The starting design is a nanobody set against an archaeal protein containing the C-terminal domain of translation elongation factor IF5A. Every structure and outcome here is computed rather than measured.

Target: MASASDLKKGSYFIHNNEPVRVIRKEVVVYGTHSHSKLKLFIQGLTEKGERNINLHHTDKVDIVEIIRKVGQVISKNDKVQIMDNVSYETLDANAPEEILNELNEGDLVTFVDFNGNVQIIDKRES

Starting nanobody: QVQLQESGGGSVQAGGSLRLSCVASGSINSDYDVDWYRQAPGKQRELVAGIDFLYNKDYGDFVKGRFTISRDNAKNTVYLQMDSLKPEDTAVYYCAANDVSDLSSDIDYWGHGTQVTVSS

Modelled complex:
């Protein structure tokens, strides 16, 4: 488990059981002991509002590793369903509108699983 | 190795618009977050806008709705539409890319920059 000082712009970590990304990080100096804290500006995957939190440099954080996987679109109804091409597991997935409009059943996609939050990030060329 | 090339800079009067482009020589598909930074003479480089691999967007506070970032992975291009330009927007604008899987670095690649000059 990493420390808060390892976070940078673009890092994803688990905050209050939610995956969030770091928008920016500021070092803030407090008190007469020359101690500093980190002020992190963060944003959730689905909630777009920017929030900020304060952490100590040594606070433990659960950094989310970005692992790209390949899947195939099964259906595109209310939610996009894909099949993981390795595990054959069927997953409900989200996609940016920019990608969603181009997807069809049978298309290959690249996706990332953020602790159960499955995001399509690219349409693969055949 | 990714090389980034900005274009679309130039001179414009206050209130005008410019559209900057950042074209990558290598693929900048879903592997990269892409940002625009700017630096005016005597000032520190500051974030203007960013767009991540999930198409989430963020903007520096000074933008105040005047700029819009977008990306087209099929064309290996990221755009910055700048409207309602002010003289204080005068700066060299840089495109920057960061590998999404590289947790150990701040910015992986920088472009050479394009000059934007806004006259009053």
């Amino acid at each position: 488990m990493a420390s808060a000082s390892d976070l940078k712009k673009g890092s994803y970590f688990i905050h209050n059981n939610e995956p969030v990304r770091v928008i920016r990080k500021e070092v803030v100096v407090y008190g007469t002991h020359s101690h500093s804290k980190l002020k992190l500006f963060i944003q959730g995957l689905t909630e777009k509002g920017e929030r900020n939190i304060n952490l100590h440099h040594t606070d433990k954080v659960d950094i989310v590793e970005i692992i790209r996987k390949v899947g195939q679109v099964i259906s595109k109804n209310d939610k996009v369903q894909i099949m993981d091409n390795v595990s054959y597991e069927t997953l409900d997935a989200n996609a940016p509108e920019e990608i969603l409009n181009e997807l069809n059943e049978g298309d290959l996609v690249t996706f990332v699983d953020f602790n159960g939050n499955v995001q399509i990030i690219d349409k693969r060329e055949s | 190795q990714v090389q980034l090339q900005e274009s679309g800079g130039g001179s414009v009067q206050a209130g005008g618009s410019l559209r900057l482009s950042c074209v990558a020589s290598g693929s900048i598909n879903s592997d990269y977050d892409v940002d625009w930074y700017r630096q005016a003479p005597g000032k520190q480089r500051e974030l203007v806008a960013g767009i991540d691999f999930l198409y989430n967007k963020d903007y520096g506070d000074f933008v105040k709705g005047r700029f819009t970032i977008s990306r087209d992975n099929a064309k290996n291009t990221v755009y910055l539409q700048m409207d309602s330009l002010k003289p204080e927007d005068t700066a060299v604008y840089y495109c920057a890319a960061n590998d999404v899987s590289d947790l150990s670095s701040d910015i992986d690649y920088w472009g050479h920059g394009t000059q934007v000059t806004v006259s009053s």

Numbering is sequential along each chain, not by an antibody scheme. In CDR2, F53, L54 and Y55 cover a largely hydrophobic target patch including Y12, I66, I99, F114 and I121. Around it, the nanobody's D31, D35, D52 and D58 pair with target R68, K9 and R21, while the CDR3 backbone meets target K8. Mutations are always in the nanobody, and each mutant is compared with the parent, the best design so far.

Problem: A colleague asks whether S30→K + F53→V + L54→V should strengthen or weaken binding. What would you say?

Solution: Predicted binding is far weaker, with no reliable pose. Valines probably fall short of target I66, F114 and I121, and lysine may crowd target R68, but their effects cannot be separated. The parent stays.

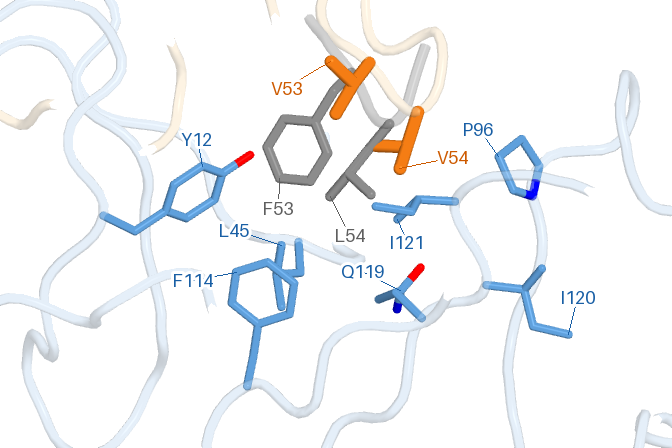
F53→V + L54→V laid onto the parent's pose near target Y12, F114 and I121, with old side chains gray, new ones orange and target residues blue. Only one of the repeated predictions is pictured each time, with dashes for its possible hydrogen bonds; a bond that most other predictions lack is treated as absent in the text.

Problem: Is Y55→W predicted to enhance affinity, reduce it or be neutral?

Solution: Enhancing, and this becomes the parent. Tryptophan keeps tyrosine's contacts with target P96, E98 and I99 and adds a hydrogen bond to the target's I121 backbone. A broad ring carrying a donor seems to suit this site.

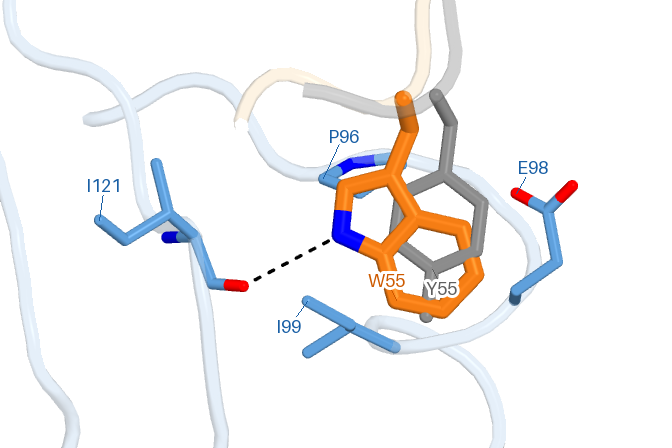
Y55→W beside target P96, E98, I99 and I121.

Problem: Good or bad for predicted binding: D106→E?

Solution: Neither, so the parent stands. Both acids only graze target K8 from CDR3, and the extra length gains nothing evident.

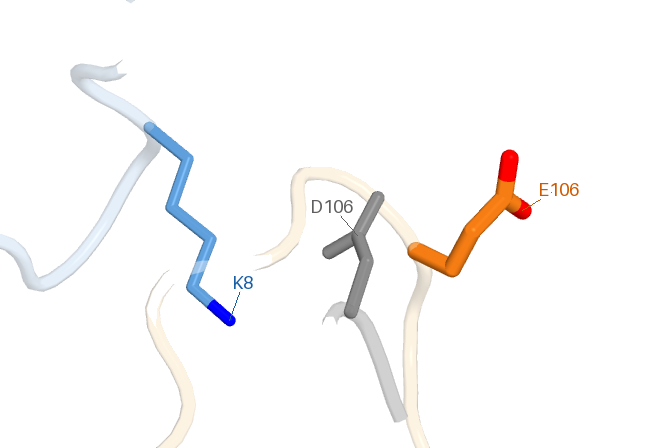
D106→E beside target K8.

Problem: Would D58→N be expected to mature affinity?

Solution: No, predicted affinity erodes, and the mutation is dropped. Neutral asparagine rests against target I23 but gives up the salt bridge to target R21, apparently without enough in return.

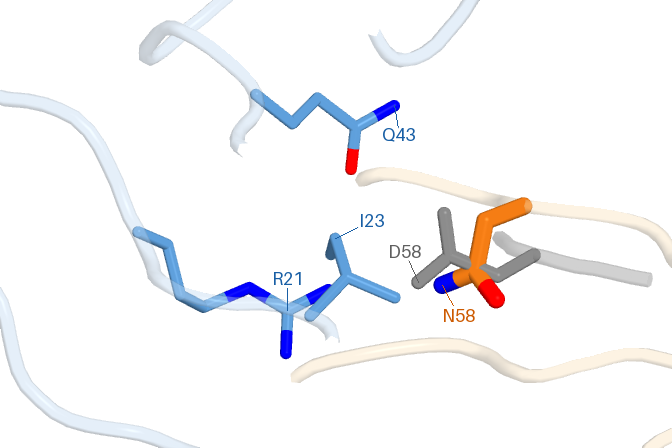
D58→N near target R21, I23 and Q43.

Problem: Following D58→N + N98→L + D108→E, how does the mutant compare with the parent?

Solution: It is predicted to bind better, and all three carry forward. N58 now hydrogen-bonds to target R21. In CDR3, L98 trades a hydrogen bond to target K8 for packing against target K9, and the longer E108 reaches a salt bridge with that lysine. Framework Y37 also bonds to it. Since D58→N alone hurts, the CDR3 pair probably supplies the gain, though neither is tested singly.

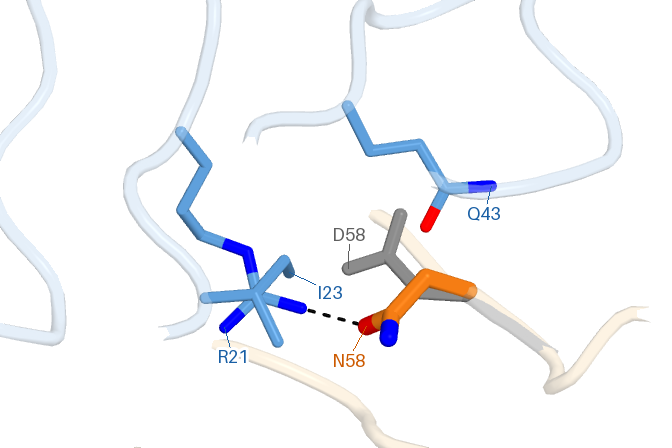
D58→N near target R21, I23 and Q43, with the old nanobody laid onto the new pose.

Problem: My colleague wonders which way N29→F + W55→Y + L103→P moves binding. What is your opinion?

Solution: The prediction is far weaker binding, so the parent remains. F29 finds no lasting contact, and Y55 loses its hold on target I121. Proline, which has no backbone NH, loses the hydrogen bond from position 103 to target K8. The nanobody's S30 also sheds its backbone bonds. Any of these could contribute.

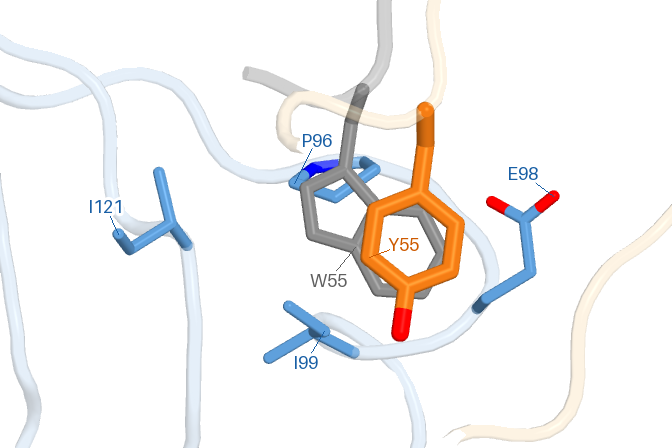
W55→Y beside target P96, E98, I99 and I121.

Problem: How would you classify N29→S: enhancing, reducing or neutral for affinity?

Solution: Reducing, by prediction, and it is not kept. Either CDR1 residue just brushes target D122, so the direct contacts do not explain this. Losses elsewhere, including nanobody N56's bond to target Y12, may reflect shifted loops.

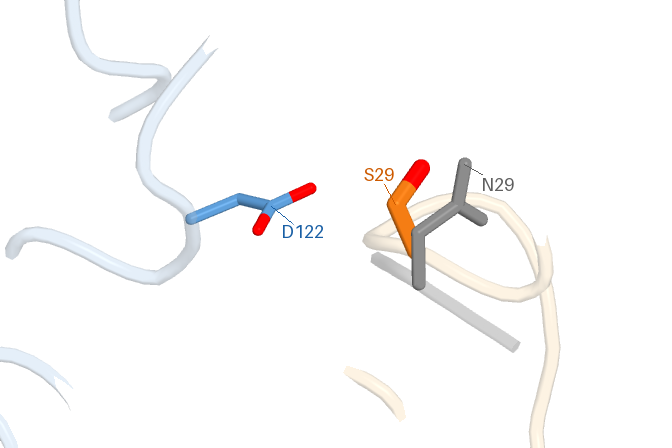
N29→S beside target D122.

Problem: Is S30→L good or bad for binding?

Solution: Very bad in the prediction, and the parent holds. Serine sits against target I121 and D122, with backbone hydrogen bonds to target R68 and D122. Leucine keeps only the packing on D122, suggesting that its bulk pushes CDR1 away.

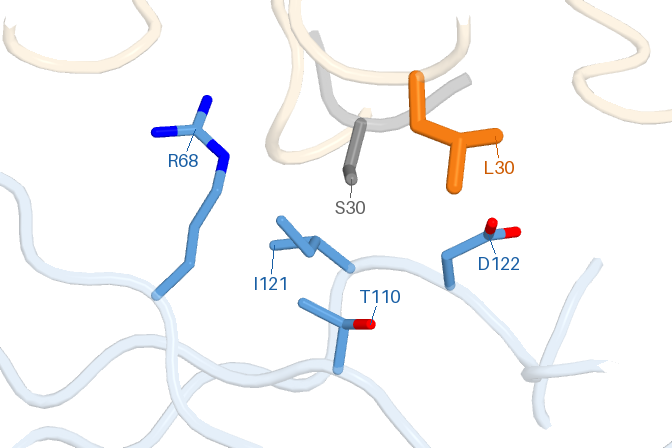
S30→L among target R68, I121 and D122.

Problem: Would N56→L count as an affinity-maturing change?

Solution: Yes, predicted affinity matures, giving a new parent. This CDR2 position exchanges a hydrogen bond to target Y12 for packing against target Y12, R21 and L45. A ring, an arginine's aliphatic stem and a leucine plausibly make good neighbours for a nonpolar side chain.

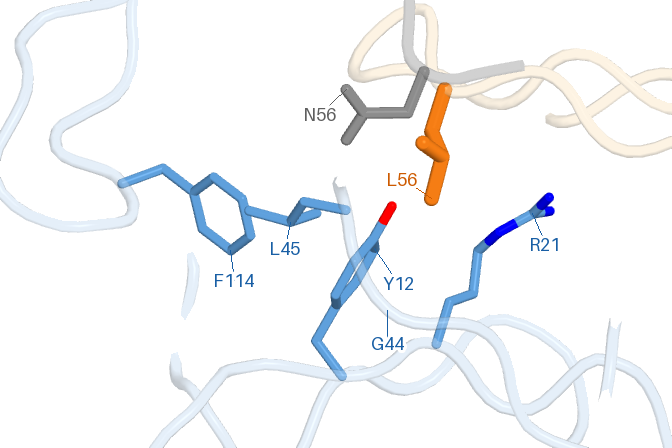
N56→L among target Y12, R21 and L45.

Problem: After L56→D, how does binding compare with the parent's?

Solution: It is predicted to be far worse, so leucine stays. Aspartate makes no stable contact, even with target R21 nearby. Lost packing and the cost of stripping water from a charge are likely reasons.

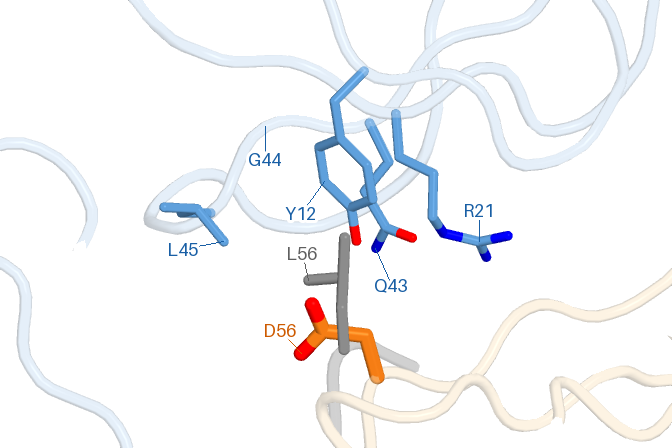
L56→D near target Y12, R21 and L45.

Problem: A colleague wants your view on D33→Y + K57→F + N58→S. Stronger or weaker than the parent?

Solution: Far weaker by prediction, with no dependable pose, so none is kept. The mutant removes K57's salt bridge to target E98, replaces N58's link to target R21, and puts a large ring where D33 skims target G10. No single mutation can be blamed.

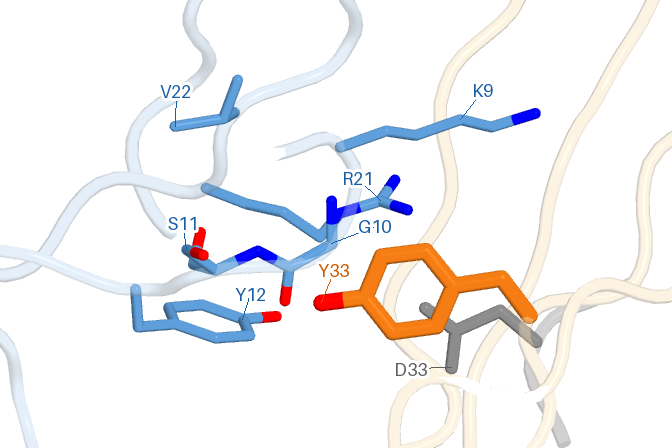
D33→Y laid onto the parent's pose near target G10, Y12 and R21.

Problem: Does D52→E belong among the enhancing, reducing or neutral mutations?

Solution: It sharply reduces predicted affinity, yields no trustworthy pose and is discarded. Aspartate hydrogen-bonds to target Y12 and forms a salt bridge with target R21. Glutamate keeps the charge, so its extra methylene probably spoils a close fit.

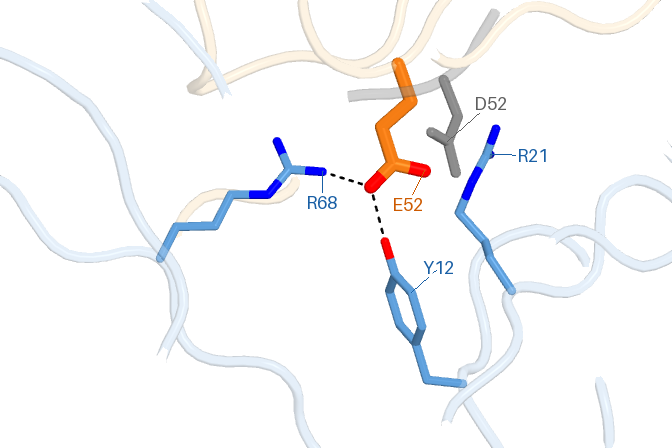
D52→E near target Y12, R21 and R68.

Problem: Good or bad for binding: S30→A?

Solution: Neither, as modelled, and serine stays. Alanine retains the backbone bond to target R68 and the packing on target I121 and D122, though not the bond to D122. Set beside leucine, this suggests that smallness matters more than the hydroxyl.

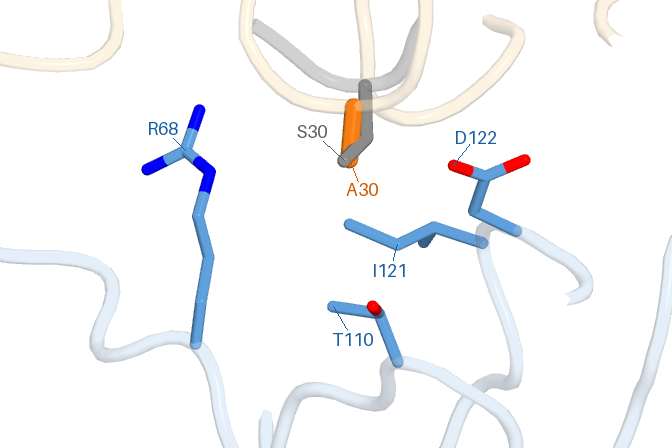
S30→A among target R68, I121 and D122.

Problem: Would W55→Y + N58→D + L98→N mature affinity?

Solution: No, predicted affinity falls steeply, and these reversions are dropped. Y55 still bonds to the target's I121 backbone, and D58 regains its salt bridge with target R21. However, N98 and nanobody Y37 both lose target K9. That loosened grip may matter, but no mutation is isolated here.

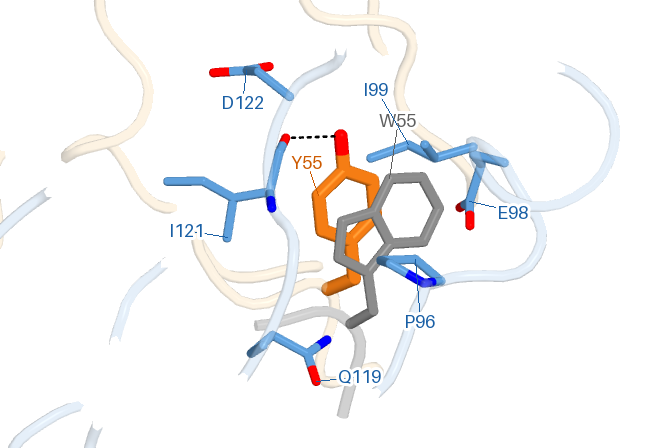
W55→Y beside target P96, E98, I99 and I121.

Problem: Following N58→T, how does the mutant compare with the parent?

Solution: It is predicted to bind better and becomes the parent. Threonine leaves target R21 and I23 to pack against and hydrogen-bond with target Q43. The nanobody's Y59 gains a backbone-to-backbone bond with target K48. Threonine's liking for extended backbones may help this pairing.

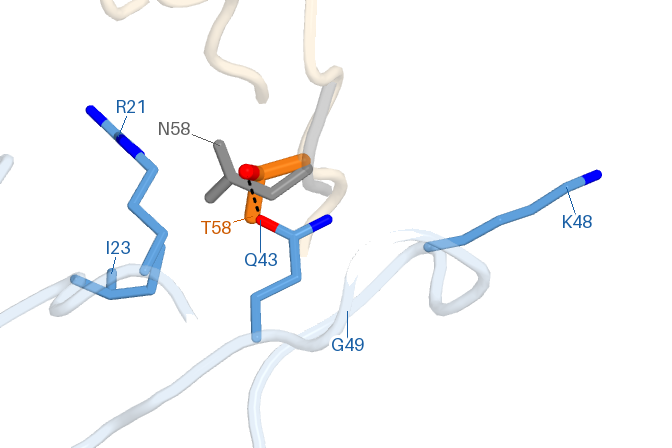
N58→T near target R21, Q43 and K48.

Problem: My colleague asks whether D52→N binds more or less strongly than the parent. What do you think?

Solution: Far less strongly, in the prediction, so aspartate stays. Asparagine still lies against target R21 but loses both that salt bridge and the hydrogen bond to target Y12. Together with the glutamate result, this implies that both charge and length matter.

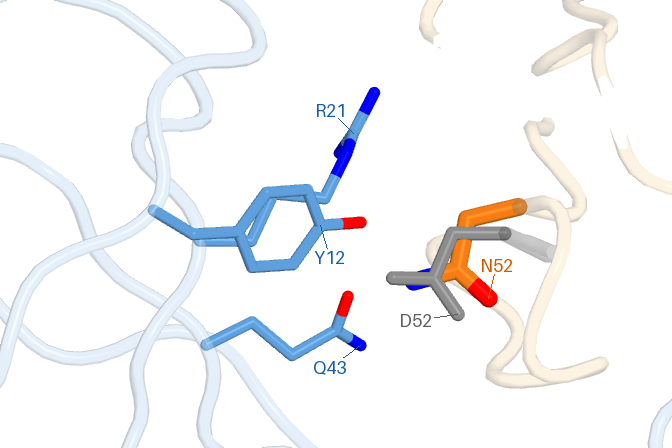
D52→N near target Y12, R21 and Q43.

The best design overall carries Y55→W + N56→L + D58→T + N98→L + D108→E. It has a confidently modelled interface and is predicted to bind far better than the start.

Final nanobody: QVQLQESGGGSVQAGGSLRLSCVASGSINSDYDVDWYRQAPGKQRELVAGIDFLWLKTYGDFVKGRFTISRDNAKNTVYLQMDSLKPEDTAVYYCAALDVSDLSSDIEYWGHGTQVTVSS

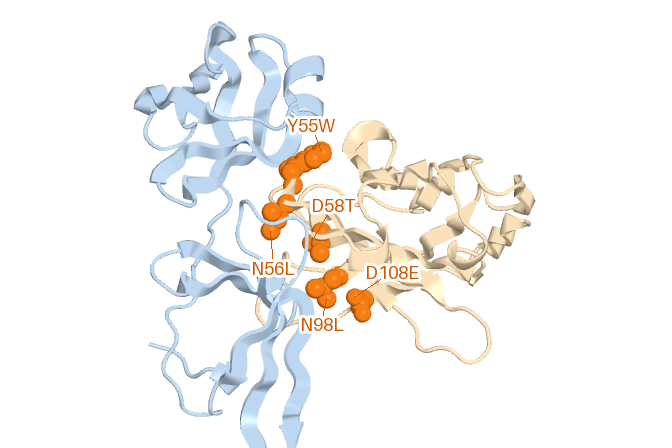
The final complex, with the target pale blue, the nanobody pale orange and side chains that differ from the start as orange spheres.

For this target, the predictions favor a hydrophobic CDR2 ringed by well-placed polar groups. Nanobody F53 and L54 cover target I66, I121, Y12 and F114. Tryptophan at 55 spans target P96 to I99 and bonds to the I121 backbone, while leucine at 56 fills the space by target Y12, R21 and L45. Position 52 needs a short acid for target R21 and Y12, threonine at 58 suits target Q43, and K57 pairs with target E98.

Outside CDR2, the predictions favor a small residue at 30, asparagine over serine at 29, and L98 with E108 around target K9, while either acid serves at 106. They argue against bulk at 30, aspartate at 56, and lengthening or neutralizing D52. Valines at 53 and 54, aromatics at 33 and 57, and proline at 103 also merit caution, though they fare badly only in combinations.